Client: The site on my target, a YbjN domain-containing protein from Corynebacterium diphtheriae, mixes aromatic and aliphatic side chains with acids and amides. How does a small binder cover the greasy parts while satisfying the polar ones?

Target sequence: MNKLTIAPTWNISTIEEILTDENLKFVRTDQCITTGFINQSITIQKMEHMVYMGSAWRATLALDEAAQLLAVCNEWNKTTLLPCVSFHEESDNLLHVTTQRSFDTSAGVSFNQLGAFTVSTIDSFVGVWNHFDSQFPHRVTWENQ

My starting minibinder, 81 residues: MKLDEELFKEIFDEVMELVEKGSSYETAINKAISDKGEEGYKIGYHMNMFVQKLEDEGEDDLSPEELYDKMYDYVEEKLNQ

Predicted complex (target, then binder):
Amino acid sequence: MNKLTIAPTWNISTIEEILTDENLKFVRTDQCITTGFINQSITIQKMEHMVYMGSAWRATLALDEAAQLLAVCNEWNKTTLLPCVSFHEESDNLLHVTTQRSFDTSAGVSFNQLGAFTVSTIDSFVGVWNHFDSQFPHRVTWENQ
Amino acid sequence: MKLDEELFKEIFDEVMELVEKGSSYETAINKAISDKGEEGYKIGYHMNMFVQKLEDEGEDDLSPEELYDKMYDYVEEKLNQ
């Protein structure tokens, strides 16, 4: 396959190749790939005109930590180009912190473009969640899941 | 907890190999510890804190030997707290 050729369509299997080349384990279900590290989950999906990558921080916070979490998120978003972070309350009554990035493929995409996007996005997710681990050390757990 | 020197060296050597191939330090650390269990995660957590400290200080002239020694001392200190 010519890795520089821009093609109008692409297959989620290309992401599997990229992750394999990066020595990352993953699980594929249809058009969705899940991967991650001990402190985060990462989801990669093919959408109609884009590739989407989302990530959730493993730790969660209590509702009374919302002011501190907001300050940390705002400072990160203000001082760091990417990724942007946000948080929300879920039905478990805990605060969950998430981020996402996407790449527009409507004009076509090459293997190298998908590779560069995937790897740089994973690097950025590693950076942000390691930062959050440092800001909330009392929420870091040592057990593997 | 007592720092397992052999495990630390194994993780460090894997990190340096990945960095030589173009990985960032933080990504290399997270990859290297993925199969090392809870002890490996604790080591990797403090390795990542040390890397952030070096970046904040603007330090970029450490030889691999200097990096190993400084990082080992840092991680050992943190694990003994």
């Amino acid at each position: 396959m010519n890795k520089l050729t821009i093609a109008p369509t692409w297959n989620i299997s290309t992401i599997e190749e990229i992750l394999t080349d990066e020595n990352l384990k993953f699980v594929r279900t249809d058009q969705c790939i899940t991967t991650g590290f001990i402190n985060q989950s990462i989801t990669i999906q093919k959408m109609e005109h884009m590739v989407y990558m989302g990530s959730a921080w493993r730790a969660t916070l209590a509702l009374d930590e919302a002011a501190q979490l907001l300050a940390v998120c705002n400072e990160w978003n203000k001082t760091t180009l990417l990724p942007c972070v946000s948080f929300h309350e879920e039905s478990d009554n805990l605060l969950h912190v998430t981020t996402q990035r996407s790449f527009d493929t409507s004009a076509g995409v090459s293997f190298n473009q998908l590779g560069a996007f995937t790897v740089s996005t994973i690097d950025s997710f590693v950076g942000v969640w390691n930062h959050f681990d440092s800001q909330f050390p009392h929420r870091v757990t040592w057990e593997n899941q | 907890m007592k720092l397992d020197e052999e495990l630390f060296k194994e993780i460090f050597d894997e990190v340096m190999e990945l960095v030589e191939k173009g990985s960032s330090y933080e990504t290399a650390i997270n990859k290297a510890i993925s199969d090392k269990g809870e002890e490996g995660y604790k080591i990797g957590y403090h390795m990542n804190m040390f890397v952030q400290k070096l970046e904040d200080e603007g330090e970029d002239d450490l030889s691999p030997e200097e990096l190993y020694d400084k990082m080992y001392d840092y991680v050992e200190e943190k694990l003994n707290q």

Consultant: That balance has to be judged position by position. Every structure and effect on binding here comes from a model, with no assay behind it. Each variant is compared with the baseline, the best design so far.

Client: In the binder's second helix, K31 forms a salt bridge with target E22, hydrogen-bonds to its backbone and rests against L24. In the third, E38 lies against target W142. Does K31Q with E38R favour binding or disfavour it?

Consultant: It strongly disfavours it, by prediction, and no reliable bound structure emerges. Glutamine gives up the salt bridge and arginine reverses a charge, so either could be responsible.

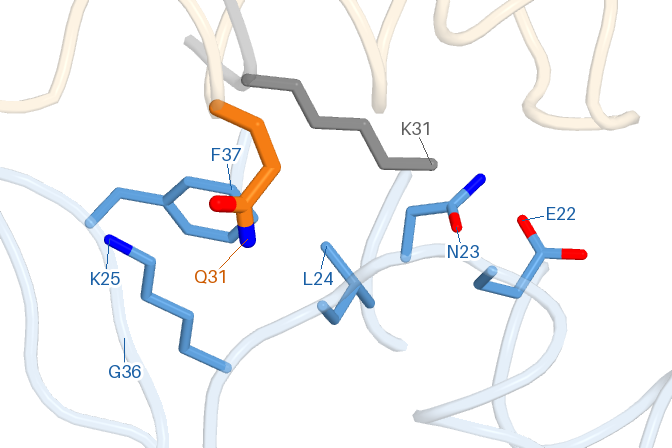
K31Q near target E22 and L24, with the old side chain gray, the new one orange and target residues blue. Each close-up shows one of several predicted models, with close polar atoms joined by dashes; the text follows the consensus of the predictions, so the two can differ.

Client: Binder Y45, in the third helix, contacts target D133, V140 and W142, while N48 grazes N130. I'd welcome your opinion on whether Y45M with N48R pushes affinity up or down.

Consultant: Predicted affinity goes far down, and the binder's placement becomes uncertain. Losing the broad ring or fitting in a long arginine might each do that.

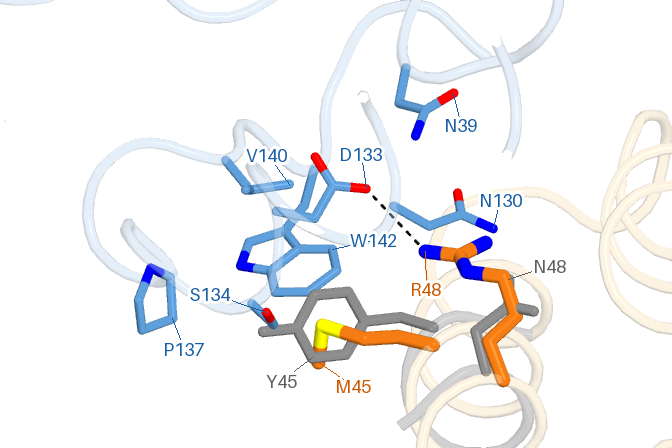
Y45M and N48R near target N130, D133, V140 and W142.

Client: Binder Y41, a turn before Y45, covers target I38, V140, T141 and W142. Would ordering Y41M with Y45F give me a better binder?

Consultant: No, a much worse one is predicted, without a dependable complex. Both hydroxyls and one ring disappear, which plausibly weakens the packing around W142.

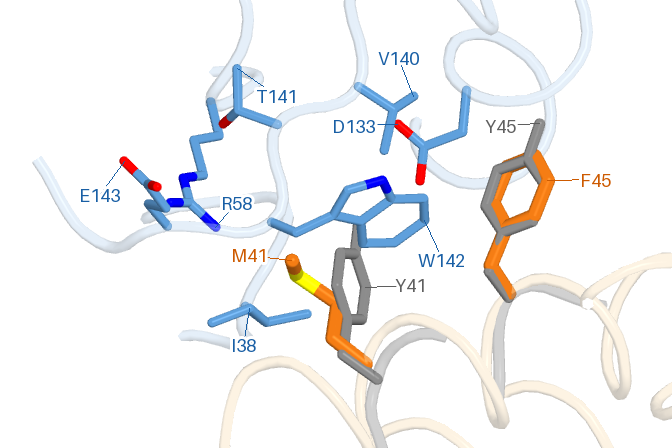
Y41M and Y45F near target I38, D133, V140 and W142.

Client: Binder K42 also leans on target W142. Would you expect K42Y, with K31Q at the E22 contact, to help engagement?

Consultant: No, it should hinder it badly, and the model cannot place the binder convincingly. K31Q again loses the salt bridge, though the tyrosine may do its own harm.

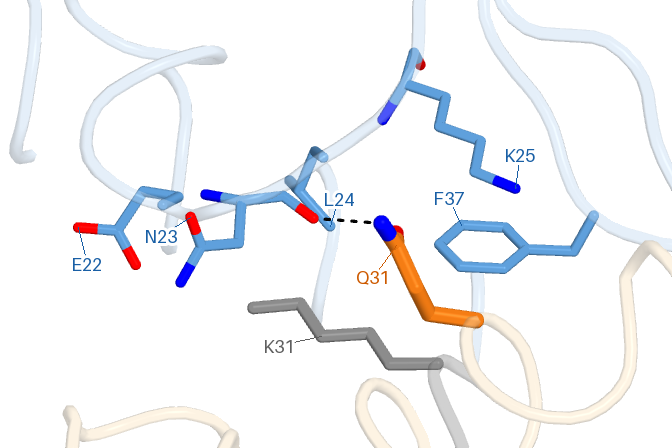
K31Q near target E22, L24 and F37.

Client: Could K31V alone, replacing the lysine that meets target E22 and L24, give a tighter hold?

Consultant: No, the predicted hold is far looser, with no trustworthy arrangement. This isolates position 31. Valine is short and uncharged, so it presumably cannot stand in for lysine at E22.

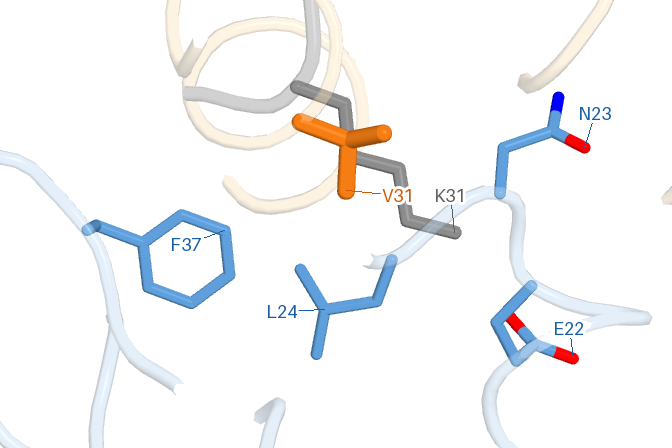
K31V near target E22 and L24.

Client: At that same contact, does the longer K31M favour binding or disfavour it?

Consultant: The model strongly disfavours it and finds no clear way to dock it. Methionine approximates lysine's greasy stem but lacks its charged tip, which suggests that packing against L24 is not enough.

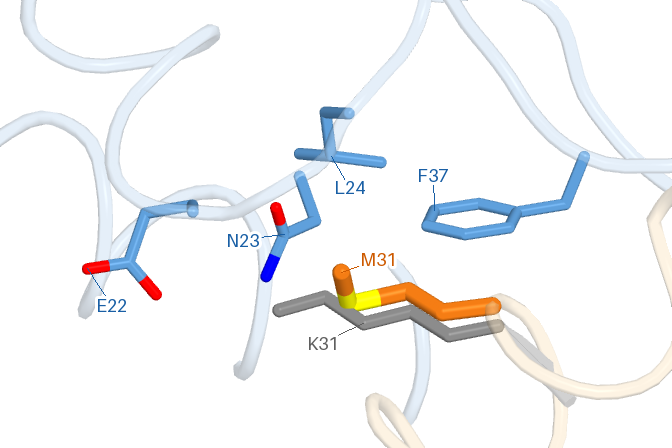
K31M near target E22 and L24.

Client: Binder M49, in the third helix, sits against target S134. Does M49Q push affinity up or down?

Consultant: Neither direction, it seems from the prediction. Glutamine still meets S134, although binder E26 loses its hydrogen bond to target N130. This spot appears to tolerate a polar side chain. The baseline stays.

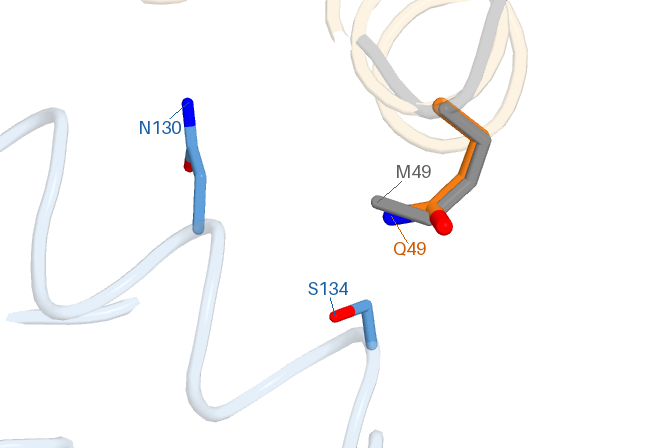
M49Q near target N130 and S134.

Client: Binder Y41 and K42 both touch target W142. Would ordering Y41I with K42F improve on what I have?

Consultant: No, expect a far worse binder, with no credible complex. Isoleucine probably cannot span the patch that tyrosine covers, but the phenylalanine could equally be at fault.

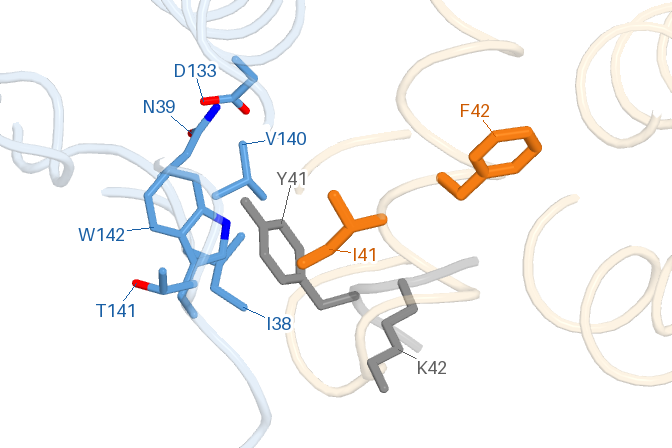
Y41I and K42F near target I38, V140 and W142.

Client: Would you expect Y45F alone, at the contact with target D133, V140 and W142, to help?

Consultant: No, it should hinder engagement. The ring keeps those neighbours, but binder E26 loses its hydrogen bond to N130 and E38 its contact with W142. The hydroxyl may help position the binder, though no hydrogen bond from it is evident.

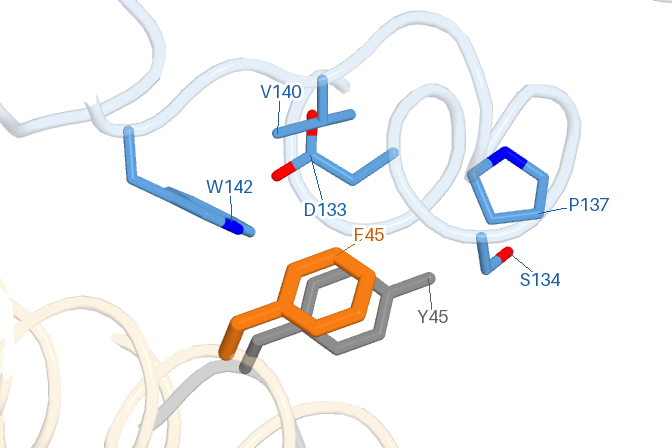
Y45F near target D133, V140 and W142.

Client: Could K31N with E38A, shortening the side chains that meet target E22 and W142, tighten the hold?

Consultant: No, it is modelled as far looser, and the bound position is unresolved. That fits a need for lysine at 31, and leaves alanine's own effect unknown.

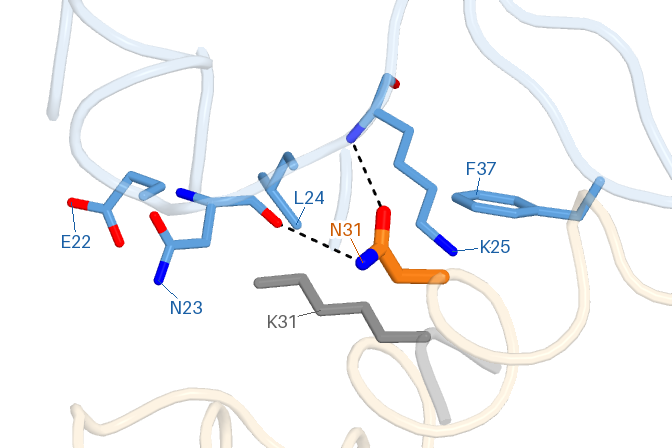
K31N near target E22 and L24.

Client: Binder T27, in the second helix, hydrogen-bonds to target D123. Does T27K, with E38I at the W142 contact, favour binding?

Consultant: It heavily disfavours predicted binding, leaving no reliable structure. Lysine might be too long to replace threonine's hydrogen bond despite its complementary charge, or isoleucine may suit position 38 poorly.

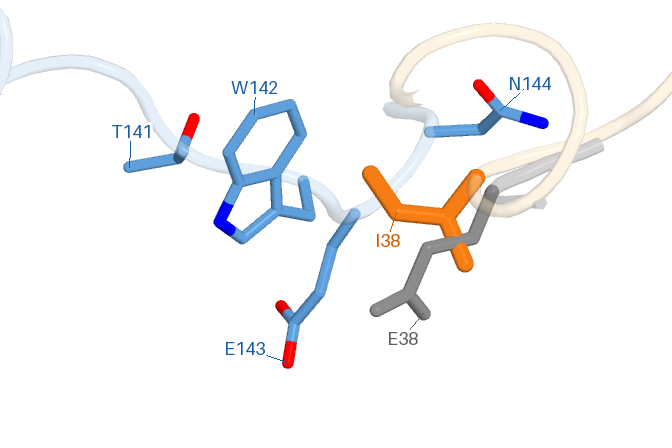
E38I near target W142 and N144, with the variant laid onto the earlier design's pose.

Client: Binder S23 lies in a loop and has no consistent target contact. What is your opinion of S23N: affinity up or down?

Consultant: Up, in the prediction. Asparagine just brushes target E22, and binder N48 now packs against N130. So light a touch hardly explains the gain; a subtle change in how the binder sits is possible. S23N joins the baseline.

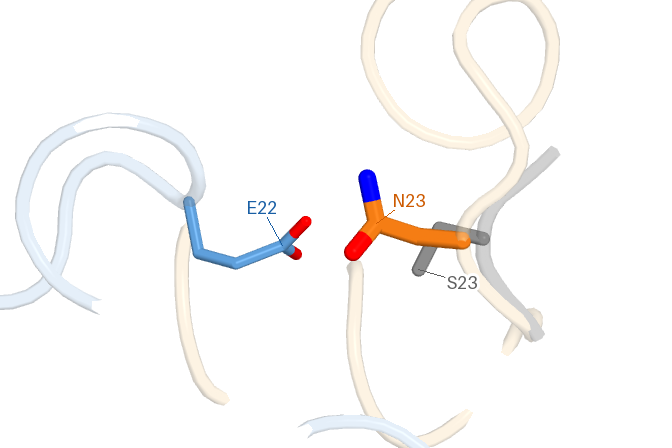
S23N near target E22.

Client: Binder D35, in the loop between the second and third helices, also lacks a lasting contact. Would ordering D35M give me a better binder?

Consultant: No, a much worse one, as computed. Methionine reaches target K25, while binder N48 loses its packing against N130. Aspartate may support the loop or suit the nearby positive charge better.

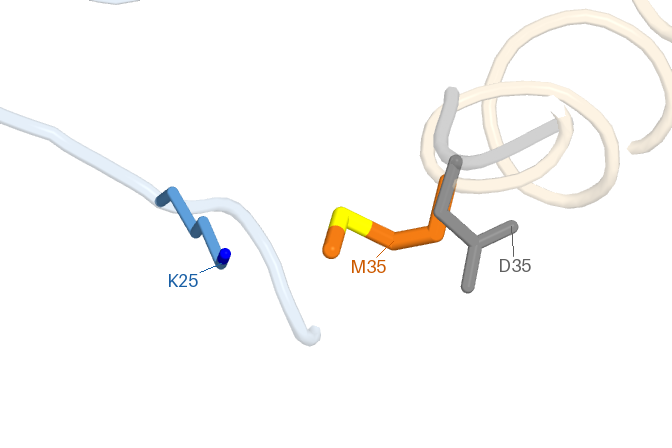
D35M near target K25.

Client: Would you expect E38F alone, putting a ring where the binder's glutamate meets target W142, to help?

Consultant: No, it should hinder engagement severely, and no convincing complex forms in the model. An aromatic neighbour evidently does not guarantee stacking. Glutamate's flexibility or charge may matter, consistent with the other variants here.

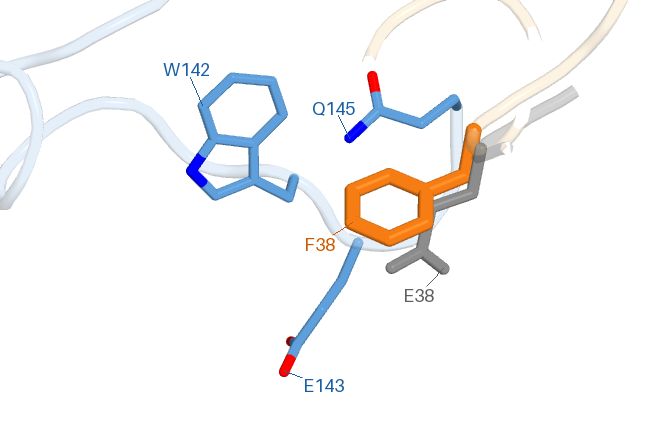
E38F near target W142 and E143.

Client: Binder G37, in the same loop as D35, makes no regular contact, and M49 touches target S134. Could G37Q with M49I give a tighter hold?

Consultant: Yes, a tighter hold is predicted. Q37 grazes target N144, I49 has no consistent partner, and binder Y41 now packs against N144 and hydrogen-bonds to it. That bond may explain the gain, but neither mutation can be credited alone. Both enter the baseline.

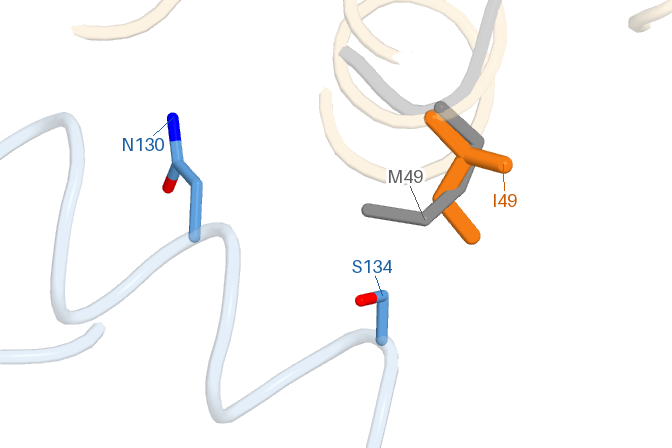
M49I near target N130 and S134.

Client: Binder S34, in the second helix, has no stable contact with the target. Does S34A favour binding or disfavour it?

Consultant: Neither, the prediction suggests. Alanine also stays clear of the target, which probably explains the indifference. The baseline keeps serine.

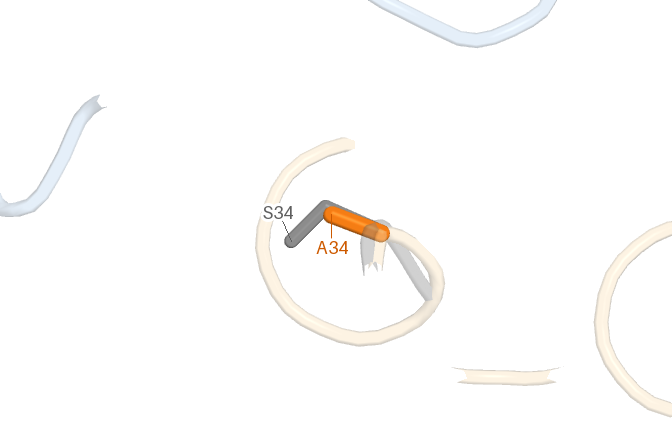
S34A, with no target residue close enough to be drawn.

Client: Does K42P, where the binder's lysine lies against target W142, push affinity up or down?

Consultant: Sharply down, by prediction, with the docking left in doubt. Proline removes the long side chain and a backbone hydrogen-bond donor, so it may distort the helix that carries Y41 and Y45.

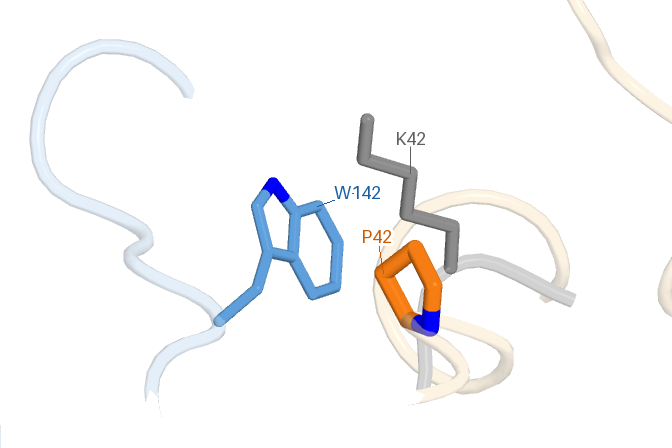
K42P near target W142, with the variant laid onto the earlier design's pose.

Client: Binder D35 had no lasting contact earlier. With Q37 and I49 now present, would ordering D35M give me a better binder?

Consultant: No, again a far worse one is predicted. Methionine only skims target K25, and no other contact is lost. The contacts don't explain this, though a role for aspartate in the loop would fit both variants.

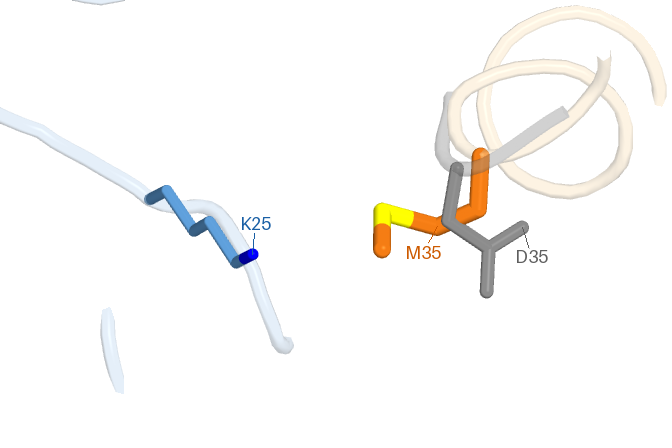
D35M near target K25.

Client: Would you expect S34A, away from the target, together with K42P at the W142 contact, to help?

Consultant: No, it should greatly hinder engagement, and the complex is again uncertain. Given their separate results, proline is the likely cause.

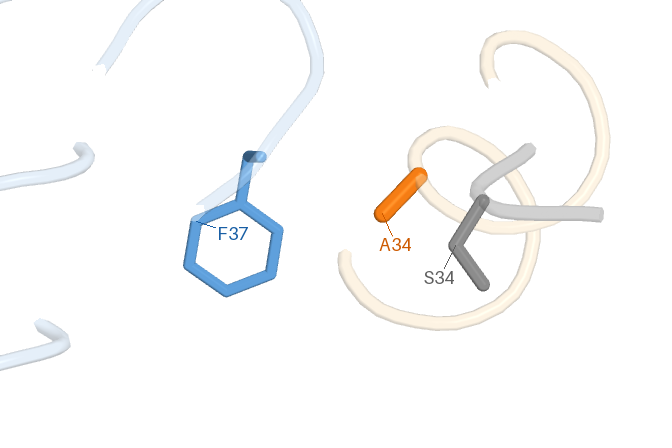
S34A near target F37, with the variant laid onto the earlier design's pose.

Client: Which design comes out best overall?

Consultant: The one carrying S23N, G37Q and M49I. It is predicted to bind far better than the start, with a confidently modelled interface.

Final sequence: MKLDEELFKEIFDEVMELVEKGNSYETAINKAISDKQEEGYKIGYHMNIFVQKLEDEGEDDLSPEELYDKMYDYVEEKLNQ

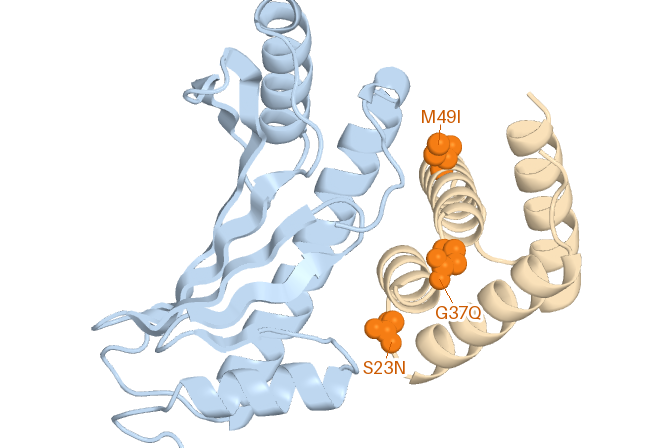
The final complex, with the target pale blue, the binder pale orange and side chains that differ from the start as orange spheres.

Client: So what does this target want from a binder?

Consultant: The predictions favour lysine at binder position 31, pairing with target E22 and lying along L24. Around target W142 they favour the binder's E38, Y41, K42 and Y45, with Y41 also bonding to N144 and Y45 keeping its hydroxyl. Position 41 is never changed alone, so the case for tyrosine there is less direct.

Polar side chains complete the modelled interface: binder S24 and T27 hydrogen-bond to target D123, E26 and N48 to N130, and Q52 to the N130 backbone, while N30 rests on F37. At the margins, the predictions favour asparagine at 23 and the Q37 and I49 pair, and positions 34 and 49 show some tolerance.

They argue against an uncharged residue at 31, methionine at 35, phenylalanine at 38 or 45, and proline at 42. Making this interface greasier does not by itself improve predicted binding.